The target was a NIPSNAP domain-containing protein from Gammaproteobacteria: MTGGRRMIYEIRNYHYEPSAMTAYRTWATDIALPYIREHLDLVGFWVNLDEPPEVNGKPQDDLGCATVTWILRWDDIETRHSVMSRVFANDEWRSIMGRNPGVENYHRTEAKFAEQL

The starting minibinder was: GAEEDKKIVESLAKSALAYMKEVAAKPKPSAEEKQEVLIILLLYFDIWFGSPEAIKVLEELKALAKEIQAK

Predicted starting complex, target first:
Amino acid sequence: MTGGRRMIYEIRNYHYEPSAMTAYRTWATDIALPYIREHLDLVGFWVNLDEPPEVNGKPQDDLGCATVTWILRWDDIETRHSVMSRVFANDEWRSIMGRNPGVENYHRTEAKFAEQL
Amino acid sequence: GAEEDKKIVESLAKSALAYMKEVAAKPKPSAEEKQEVLIILLLYFDIWFGSPEAIKVLEELKALAKEIQAK
């Protein structure tokens, strides 16, 4: 049996307002991501290109595809719950979110938990 | 550990509900209160555990936030 630590992944997708993405990118790059990288095992953080997304099938709603995707890696779900509580339930993160270009621009947020095949 | 982290999430939920109920009782919440409500809601989403109890709290917070933003 090939050895390897079985990790879980948290895939986070945000439908942040497309017209606000330039300001969001700046806030994420300069303010949020340094904090996230310091405290979390970040696999990656992506924002959409201008290239239109390609979709096949019935849409879930009228929001289209997420405009922000980021992935965290965890040893297990219990670690995820513990660490996320500590990292985000504090004044430093509240200050970072207070500098977000517009918290009303989060039209939908979702997180799913996955294993790597 | 996990028991202490559960206490933190439960304490946040109680504080968020109390604050949002207080703001919702106002006929005209301030712009700052409306922004704080959205920040709190997003914070709760970031640390949400996905338990049945947490889902009920999340639904109540979302309903309060929607009411507050409509004012």
């Amino acid at each position: 049996m090939t050895g390897g630590r079985r990790m879980i992944y948290e895939i986070r997708n945000y439908h942040y307002e497309p017209s606000a993405m330039t300001a969001y990118r700046t806030w994420a790059t300069d303010i949020a991501l340094p904090y996230i990288r310091e405290h979390l095992d970040l696999v990656g953080f992506w924002v959409n290109l201008d290239e239109p997304p390609e979709v096949n099938g019935k849409p879930q709603d009228d929001l289209g595809c997420a405009t922000v995707t980021w992935i965290l890696r965890w040893d297990d779900i219990e670690t995820r719950h513990s660490v996320m509580s500590r990292v985000f339930a504090n004044d430093e993160w509240r200050s970072i979110m207070g500098r977000n270009p517009g918290v009303e621009n989060y039209h939908r947020t979702e997180a799913k938990f996955a294993e790597q095949l | 550990g996990a028991e202490e982290d559960k206490k933190i999430v439960e304490s946040l939920a109680k504080s968020a509900l109390a604050y949002m109920k207080e703001v919702a009782a106002k006929p005209k919440p301030s712009a700052e209160e409306k922004q704080e409500v959205l920040i709190i809601l997003l914070l709760y989403f970031d640390i949400w555990f996905g338990s049945p109890e947490a889902i009920k709290v999340l639904e109540e917070l979302k309903a309060l936030a929607k009411e507050i933003q409509a004012k």

Every structure and binding outcome here came from computation, not experiment.

Given D5Q/F45S, the first mutant was expected to fall short of the starting design in binding. Binder Asp5, in helix 1, had hydrogen-bonded to target Ser82, while binder Phe45, in helix 2, had grazed target Thr109. The mutant could not be placed reliably, so its new contacts were unknown, and the start remained the current lead.

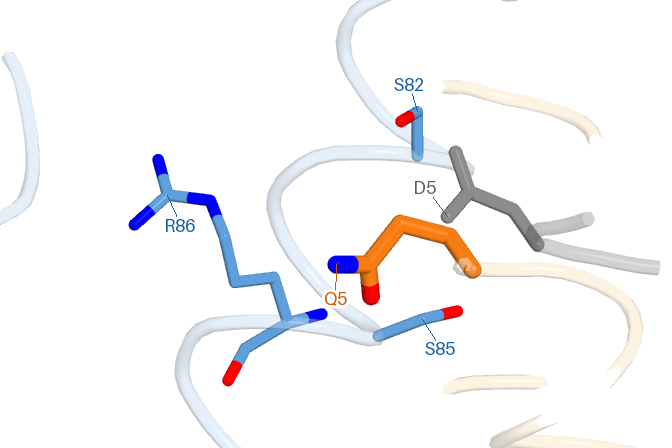
D5Q near target Ser82, Ser85 and Arg86, with the old side chain gray, the new one orange and target residues blue. These views use one predicted model apiece and draw its polar contacts as dashes; the discussion ignores those that don't recur across predictions.

The thing to know about I40Y/I47Q is that it weakened the predicted interaction. In the binder's helix 2, Ile40 had brushed target Arg94 and Ile47 had rested against target Ser85. A polar side chain at 47 may have spoiled that fit, but no dependable structure emerged.

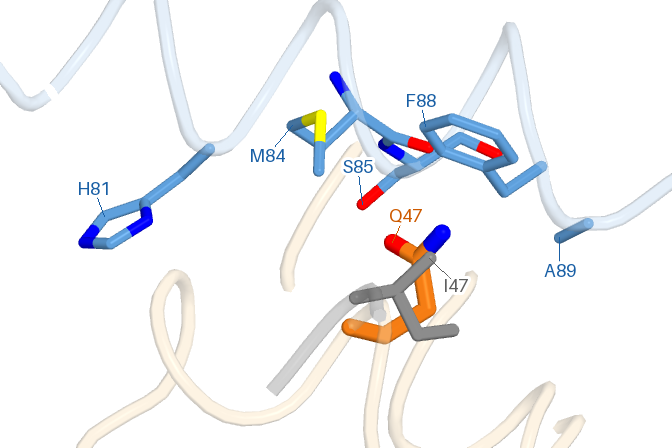
I47Q, laid onto the earlier design's pose, near target Ser85, Phe88 and Ala89.

If L42F went ahead, the current lead was predicted to remain the better binder. Leu42, in the binder's helix 2, had nestled against target Val103 and Tyr106. Phenylalanine was also hydrophobic but perhaps too bulky, though its placement was uncertain.

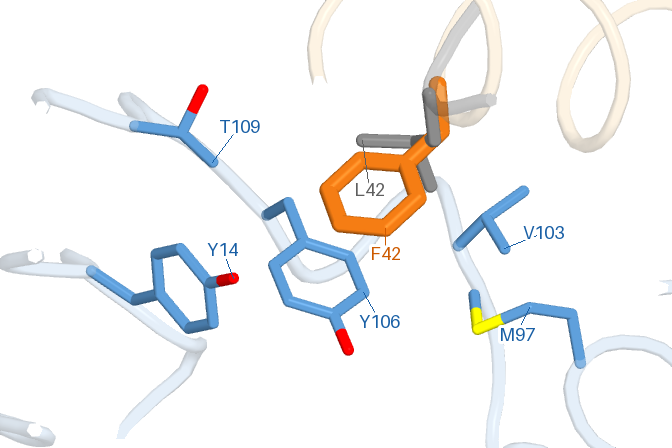
L42F among target Met97, Val103 and Tyr106.

The sequence containing E36D/F49L was predicted to bind more loosely. Binder Glu36, in helix 2, had formed a salt bridge with target Arg94, and binder Phe49, in a loop, had leaned on target His81. The shorter aspartate might not have reached the arginine, but the complex was too uncertain to tell.

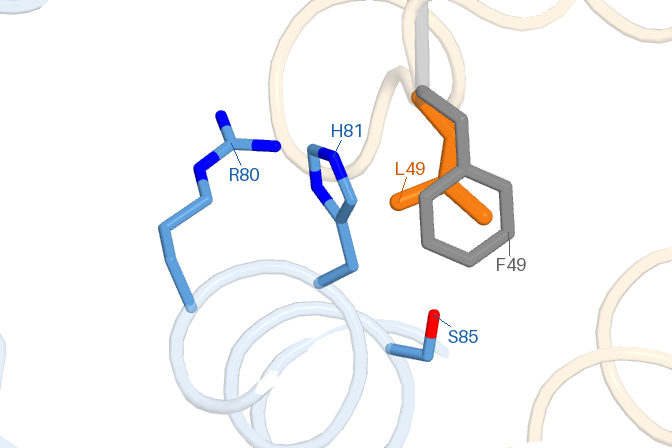
F49L near target Arg80, His81 and Ser85.

For the binder carrying D5A, predicted association was favored over the current lead, so the mutation was carried forward. Ala5 gave up the hydrogen bond to target Ser82 and only skimmed target His81, Ser82 and Ser85. Those contacts did not explain the gain; alanine may have steadied helix 1 or avoided partly burying a charge.

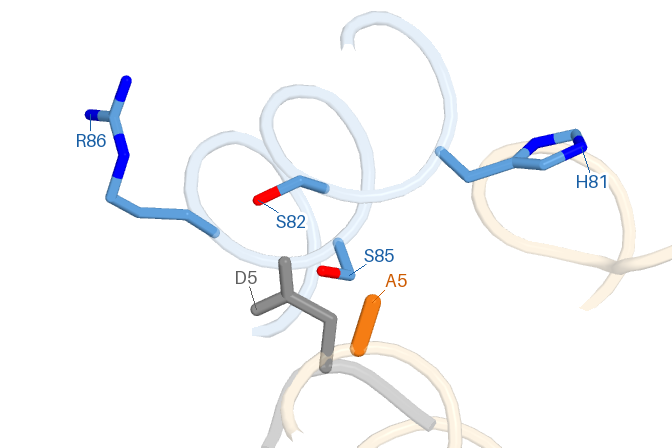
D5A beside target His81, Ser82 and Ser85.

Given L38I/I47R, the mutant was expected to bind far more weakly than the current lead. In the binder's helix 2, Leu38 had lain against target Val103 and Glu104, and Ile47 against target Ser85. With no trustworthy new structure, altered branching at 38 and a long, charged side chain at 47 were both suspects.

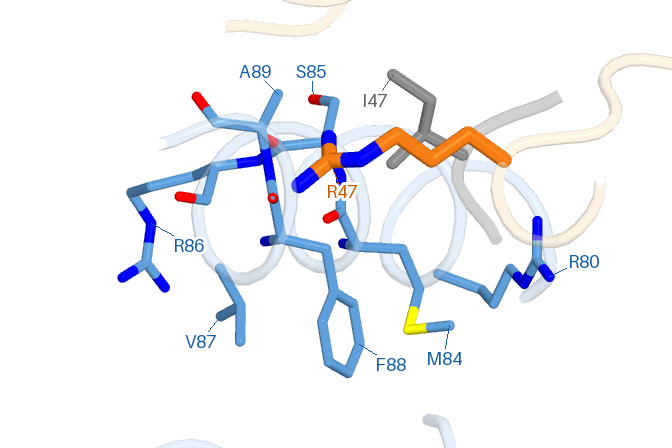
I47R, laid onto the earlier design's pose, near target Met84, Ser85 and Phe88.

The thing to know about A5G/D46E is that it greatly weakened the modelled interaction. Binder Ala5 had made only light contact, but Asp46, in helix 2, had engaged the target through a salt bridge to Arg12, a backbone hydrogen bond to Arg80 and contact with Phe88. Glycine may have loosened helix 1, or the longer glutamate may have fitted poorly in this background; no reliable placement settled it.

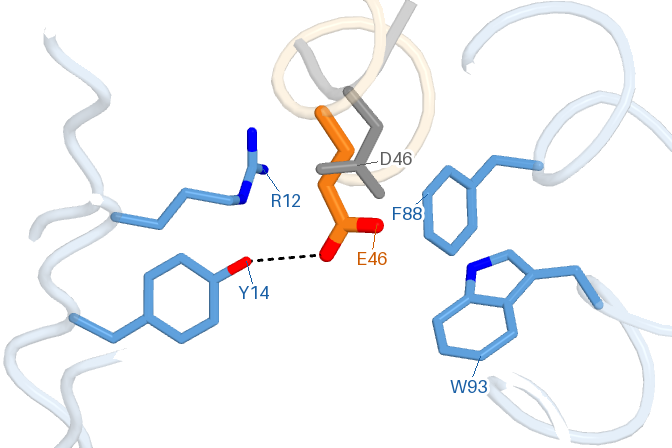
D46E near target Arg12, Tyr14 and Phe88.

If I40V/L43F went ahead, the current lead was expected to be by far the better binder. Binder Ile40 had hardly reached target Arg94, whereas its helix 2 neighbor Leu43 had sat against target Phe88. A ring at 43 may have crowded that spot, although the mutant's position was unresolved.

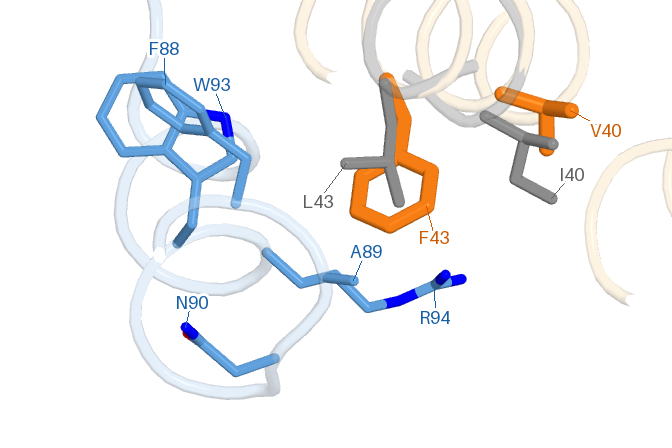
L43F and I40V near target Phe88, Trp93 and Arg94.

The sequence containing F45Q bound more loosely in the prediction. In the current lead, Phe45 lay across the target strand at Thr109, Glu110 and Ala111, while Gln45 merely brushed Thr109. Binder Ala5 gained contact with target Ser82, but binder Asp46 lost target Phe88. The strand seemed to prefer a broad, nonpolar partner.

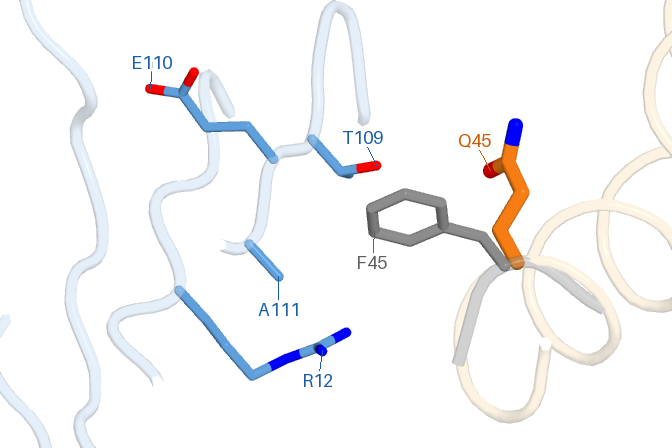
F45Q beside target Thr109, Glu110 and Ala111.

For the binder carrying L42W, computed association was strongly disfavored. No credible arrangement replaced leucine's fit against target Val103 and Tyr106. As with phenylalanine, the likely trouble was size.

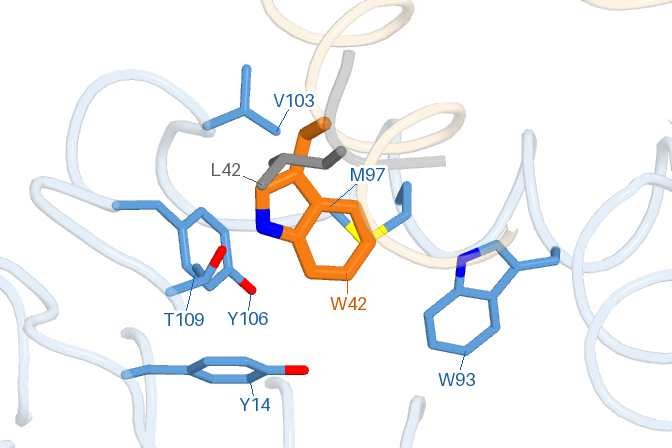
L42W among target Trp93, Met97, Val103 and Tyr106.

Given L12F/L43Q, the mutant was expected to far surpass the current lead in binding, and both mutations were kept. In the binder's helix 1, Leu12 had lacked a steady partner, but Phe12 reached target Ala89. Where Leu43 had simply touched target Phe88, Gln43 hydrogen-bonded to the target backbone at Phe88 and Asn90, and both bonded to and lay against target Arg94. An amide can donate and accept hydrogen bonds, which probably suited these polar groups. Binder Ile39 and Ile40 also settled onto target Arg94, and binder Ala5 onto target His81. Neither mutation could take sole credit.

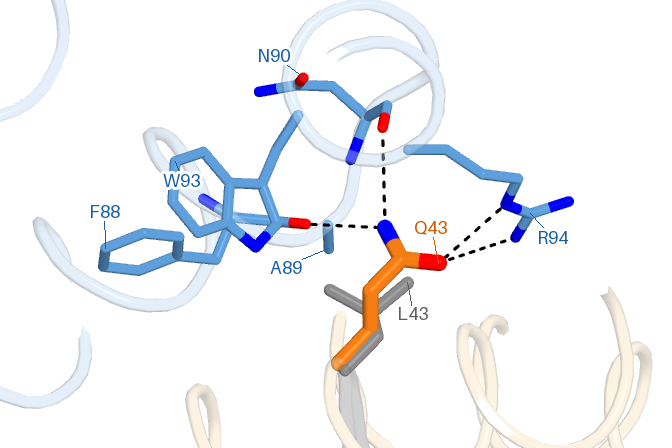
L43Q near target Phe88, Asn90 and Arg94.

The thing to know about Q35Y/Q43W is that it sharply weakened predicted binding. In the binder's helix 2, Gln35 had hydrogen-bonded to the backbone of target Gly98; Tyr35 bonded to that of target Asn100 instead and touched target Val103. Trp43 lay against target Trp93 and Arg94 but lacked glutamine's hydrogen bonds, a plausible cost. Binder Ile39, Leu42 and Phe45 also lost contacts.

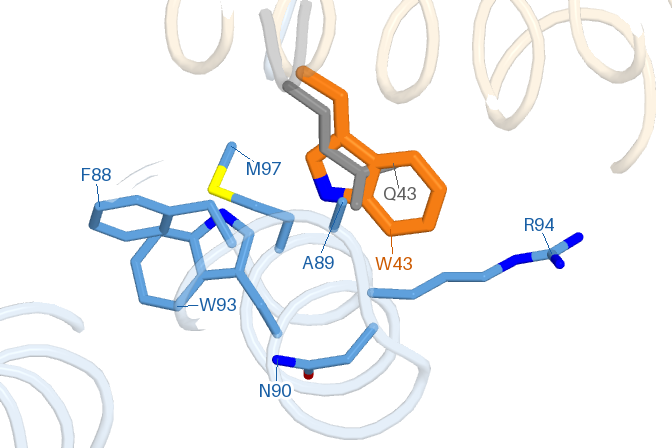
Q43W near target Asn90, Trp93 and Arg94.

If L42W went ahead in this newer background, the current lead was again predicted to bind far better. Leu42 had fitted against target Met97, Val103 and Tyr106. Trp42 traded target Met97 for Thr109 and hydrogen-bonded to the Val103 backbone. Despite gains elsewhere, binder Leu38 lost target Glu104, and binder Phe45 lost target Thr109 and Glu110, suggesting that the large ring displaced its neighbors.

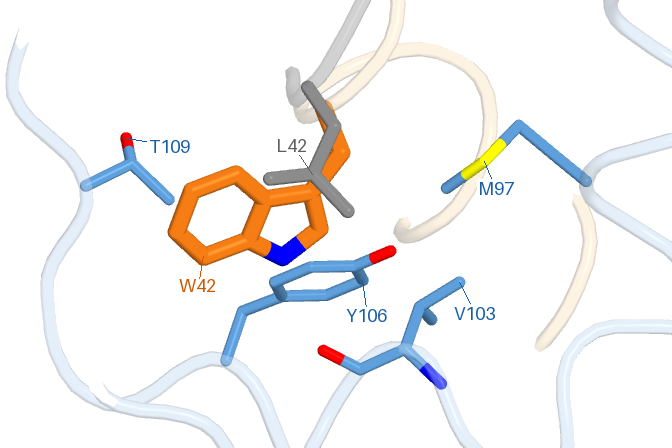
L42W beside target Met97, Val103, Tyr106 and Thr109.

The sequence containing A2H/F12K was modelled as binding much more loosely. In the binder's helix 1, Ala2 had lacked steady contact; His2 met target Glu78 and His81, while Lys12 still reached target Ala89. However, binder Ala5, Ile8 and Phase45 lost target His81, Ser85 and Ala111, respectively. Perhaps histidine shifted the helix, or lysine's charge suited the nonpolar alanine poorly.

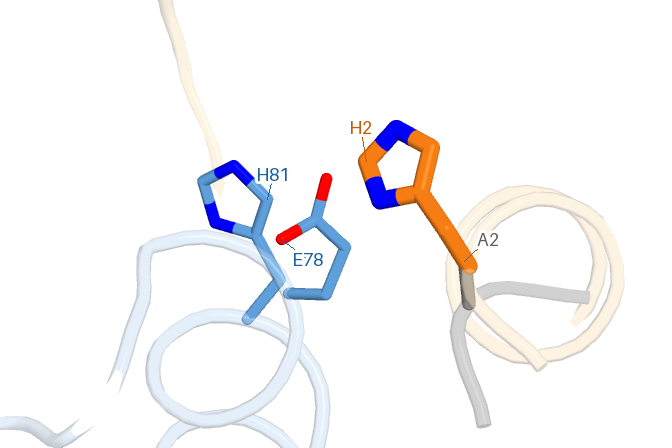
A2H beside target Glu78 and His81.

For the binder carrying F12L/F45Q, predicted association was disfavored relative to the current lead. Leu12 only grazed target Ala89, where phenylalanine had rested, and Gln45 kept just a light touch on target Thr109. This echoed F45Q alone, leaving the share of position 12 unclear.

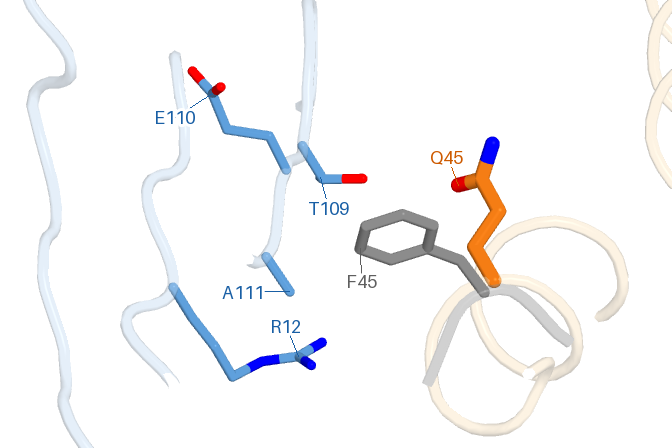
F45Q near target Arg12, Thr109, Glu110 and Ala111.

Given F45L/D46E, the mutant was expected to roughly equal the current lead in binding, and it was not kept. Leu45 surrendered most of the strand contact, skimming target Arg12 and Thr109. Glu46 retained the salt bridge to target Arg12 and contact with Phe88, exchanging the hydrogen bond to target Arg80 for one to Tyr14. Gain may have offset loss; glutamate was at least tolerated here.

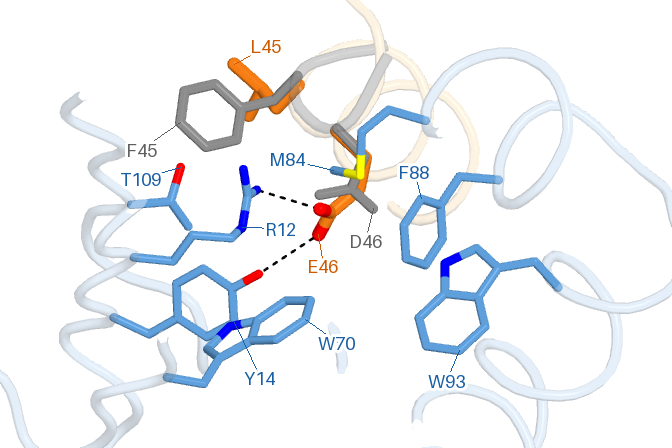
D46E and F45L near target Arg12, Tyr14, Phe88 and Thr109.

The thing to know about I40Y/F49G is that it strengthened the predicted interaction, and both mutations were kept. Binder Tyr40 lay against target Arg94, as isoleucine had. Binder Phe49 no longer had a steady partner, and Gly49 brushed target Arg80 and His81. Binder Gln43 gained target Trp93, while binder Ala5, Phe45 and Asp46 shed contacts. A ring beside arginine or a more flexible loop might have helped, but the contacts did not settle it. Tyr40's presence here hinted that I47Q had been the liability in the earlier pairing.

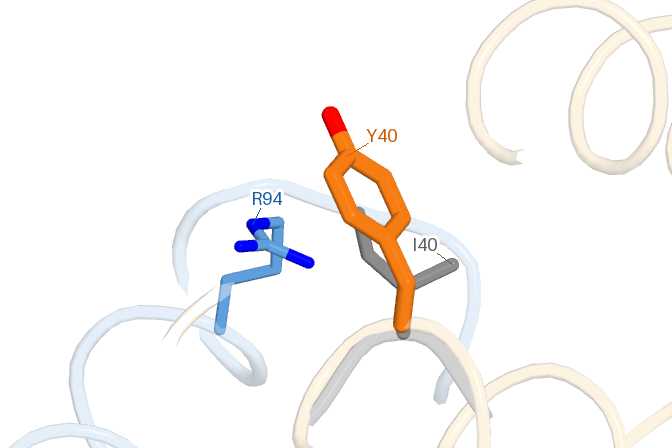
I40Y beside target Arg94.

The best design overall, predicted to bind far better than the start, carried D5A/L12F/I40Y/L43Q/F49G: GAEEAKKIVESFAKSALAYMKEVAAKPKPSAEEKQEVLIYLLQYFDIWGGSPEAIKVLEELKALAKEIQAK

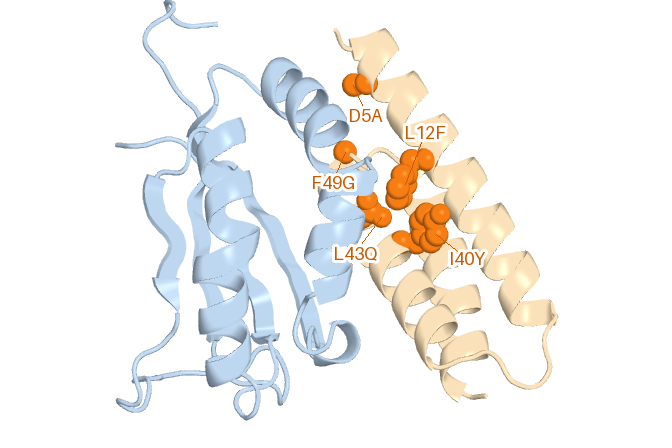
The final complex, with the target pale blue, the binder pale orange and side chains that differ from the start as orange spheres.

The predictions favored an interface carried by the binder's helix 2. Its aliphatic Leu38, Ile39 and Leu42 covered the patch around target Val103, Ile47 met target Ser85, Phe88 and Ala89, and an aromatic Phe45 covered the target strand at Thr109. Polar groups had specific partners: an amide at 43 for the target backbone at Phe88 and Asn90, an acid at 46 for target Arg12, and Glu36 for target Arg94. Alanine was preferred to aspartate at binder position 5, while Phe12 was favored together with Gln43, and Tyr40 together with Gly49.

The predictions argued most directly against aromatic bulk at binder position 42 and glutamine at 45. On the weaker evidence of paired mutations, they also discouraged rings at 43, polar or charged side chains at 47, lysine at 12 and glycine at 5.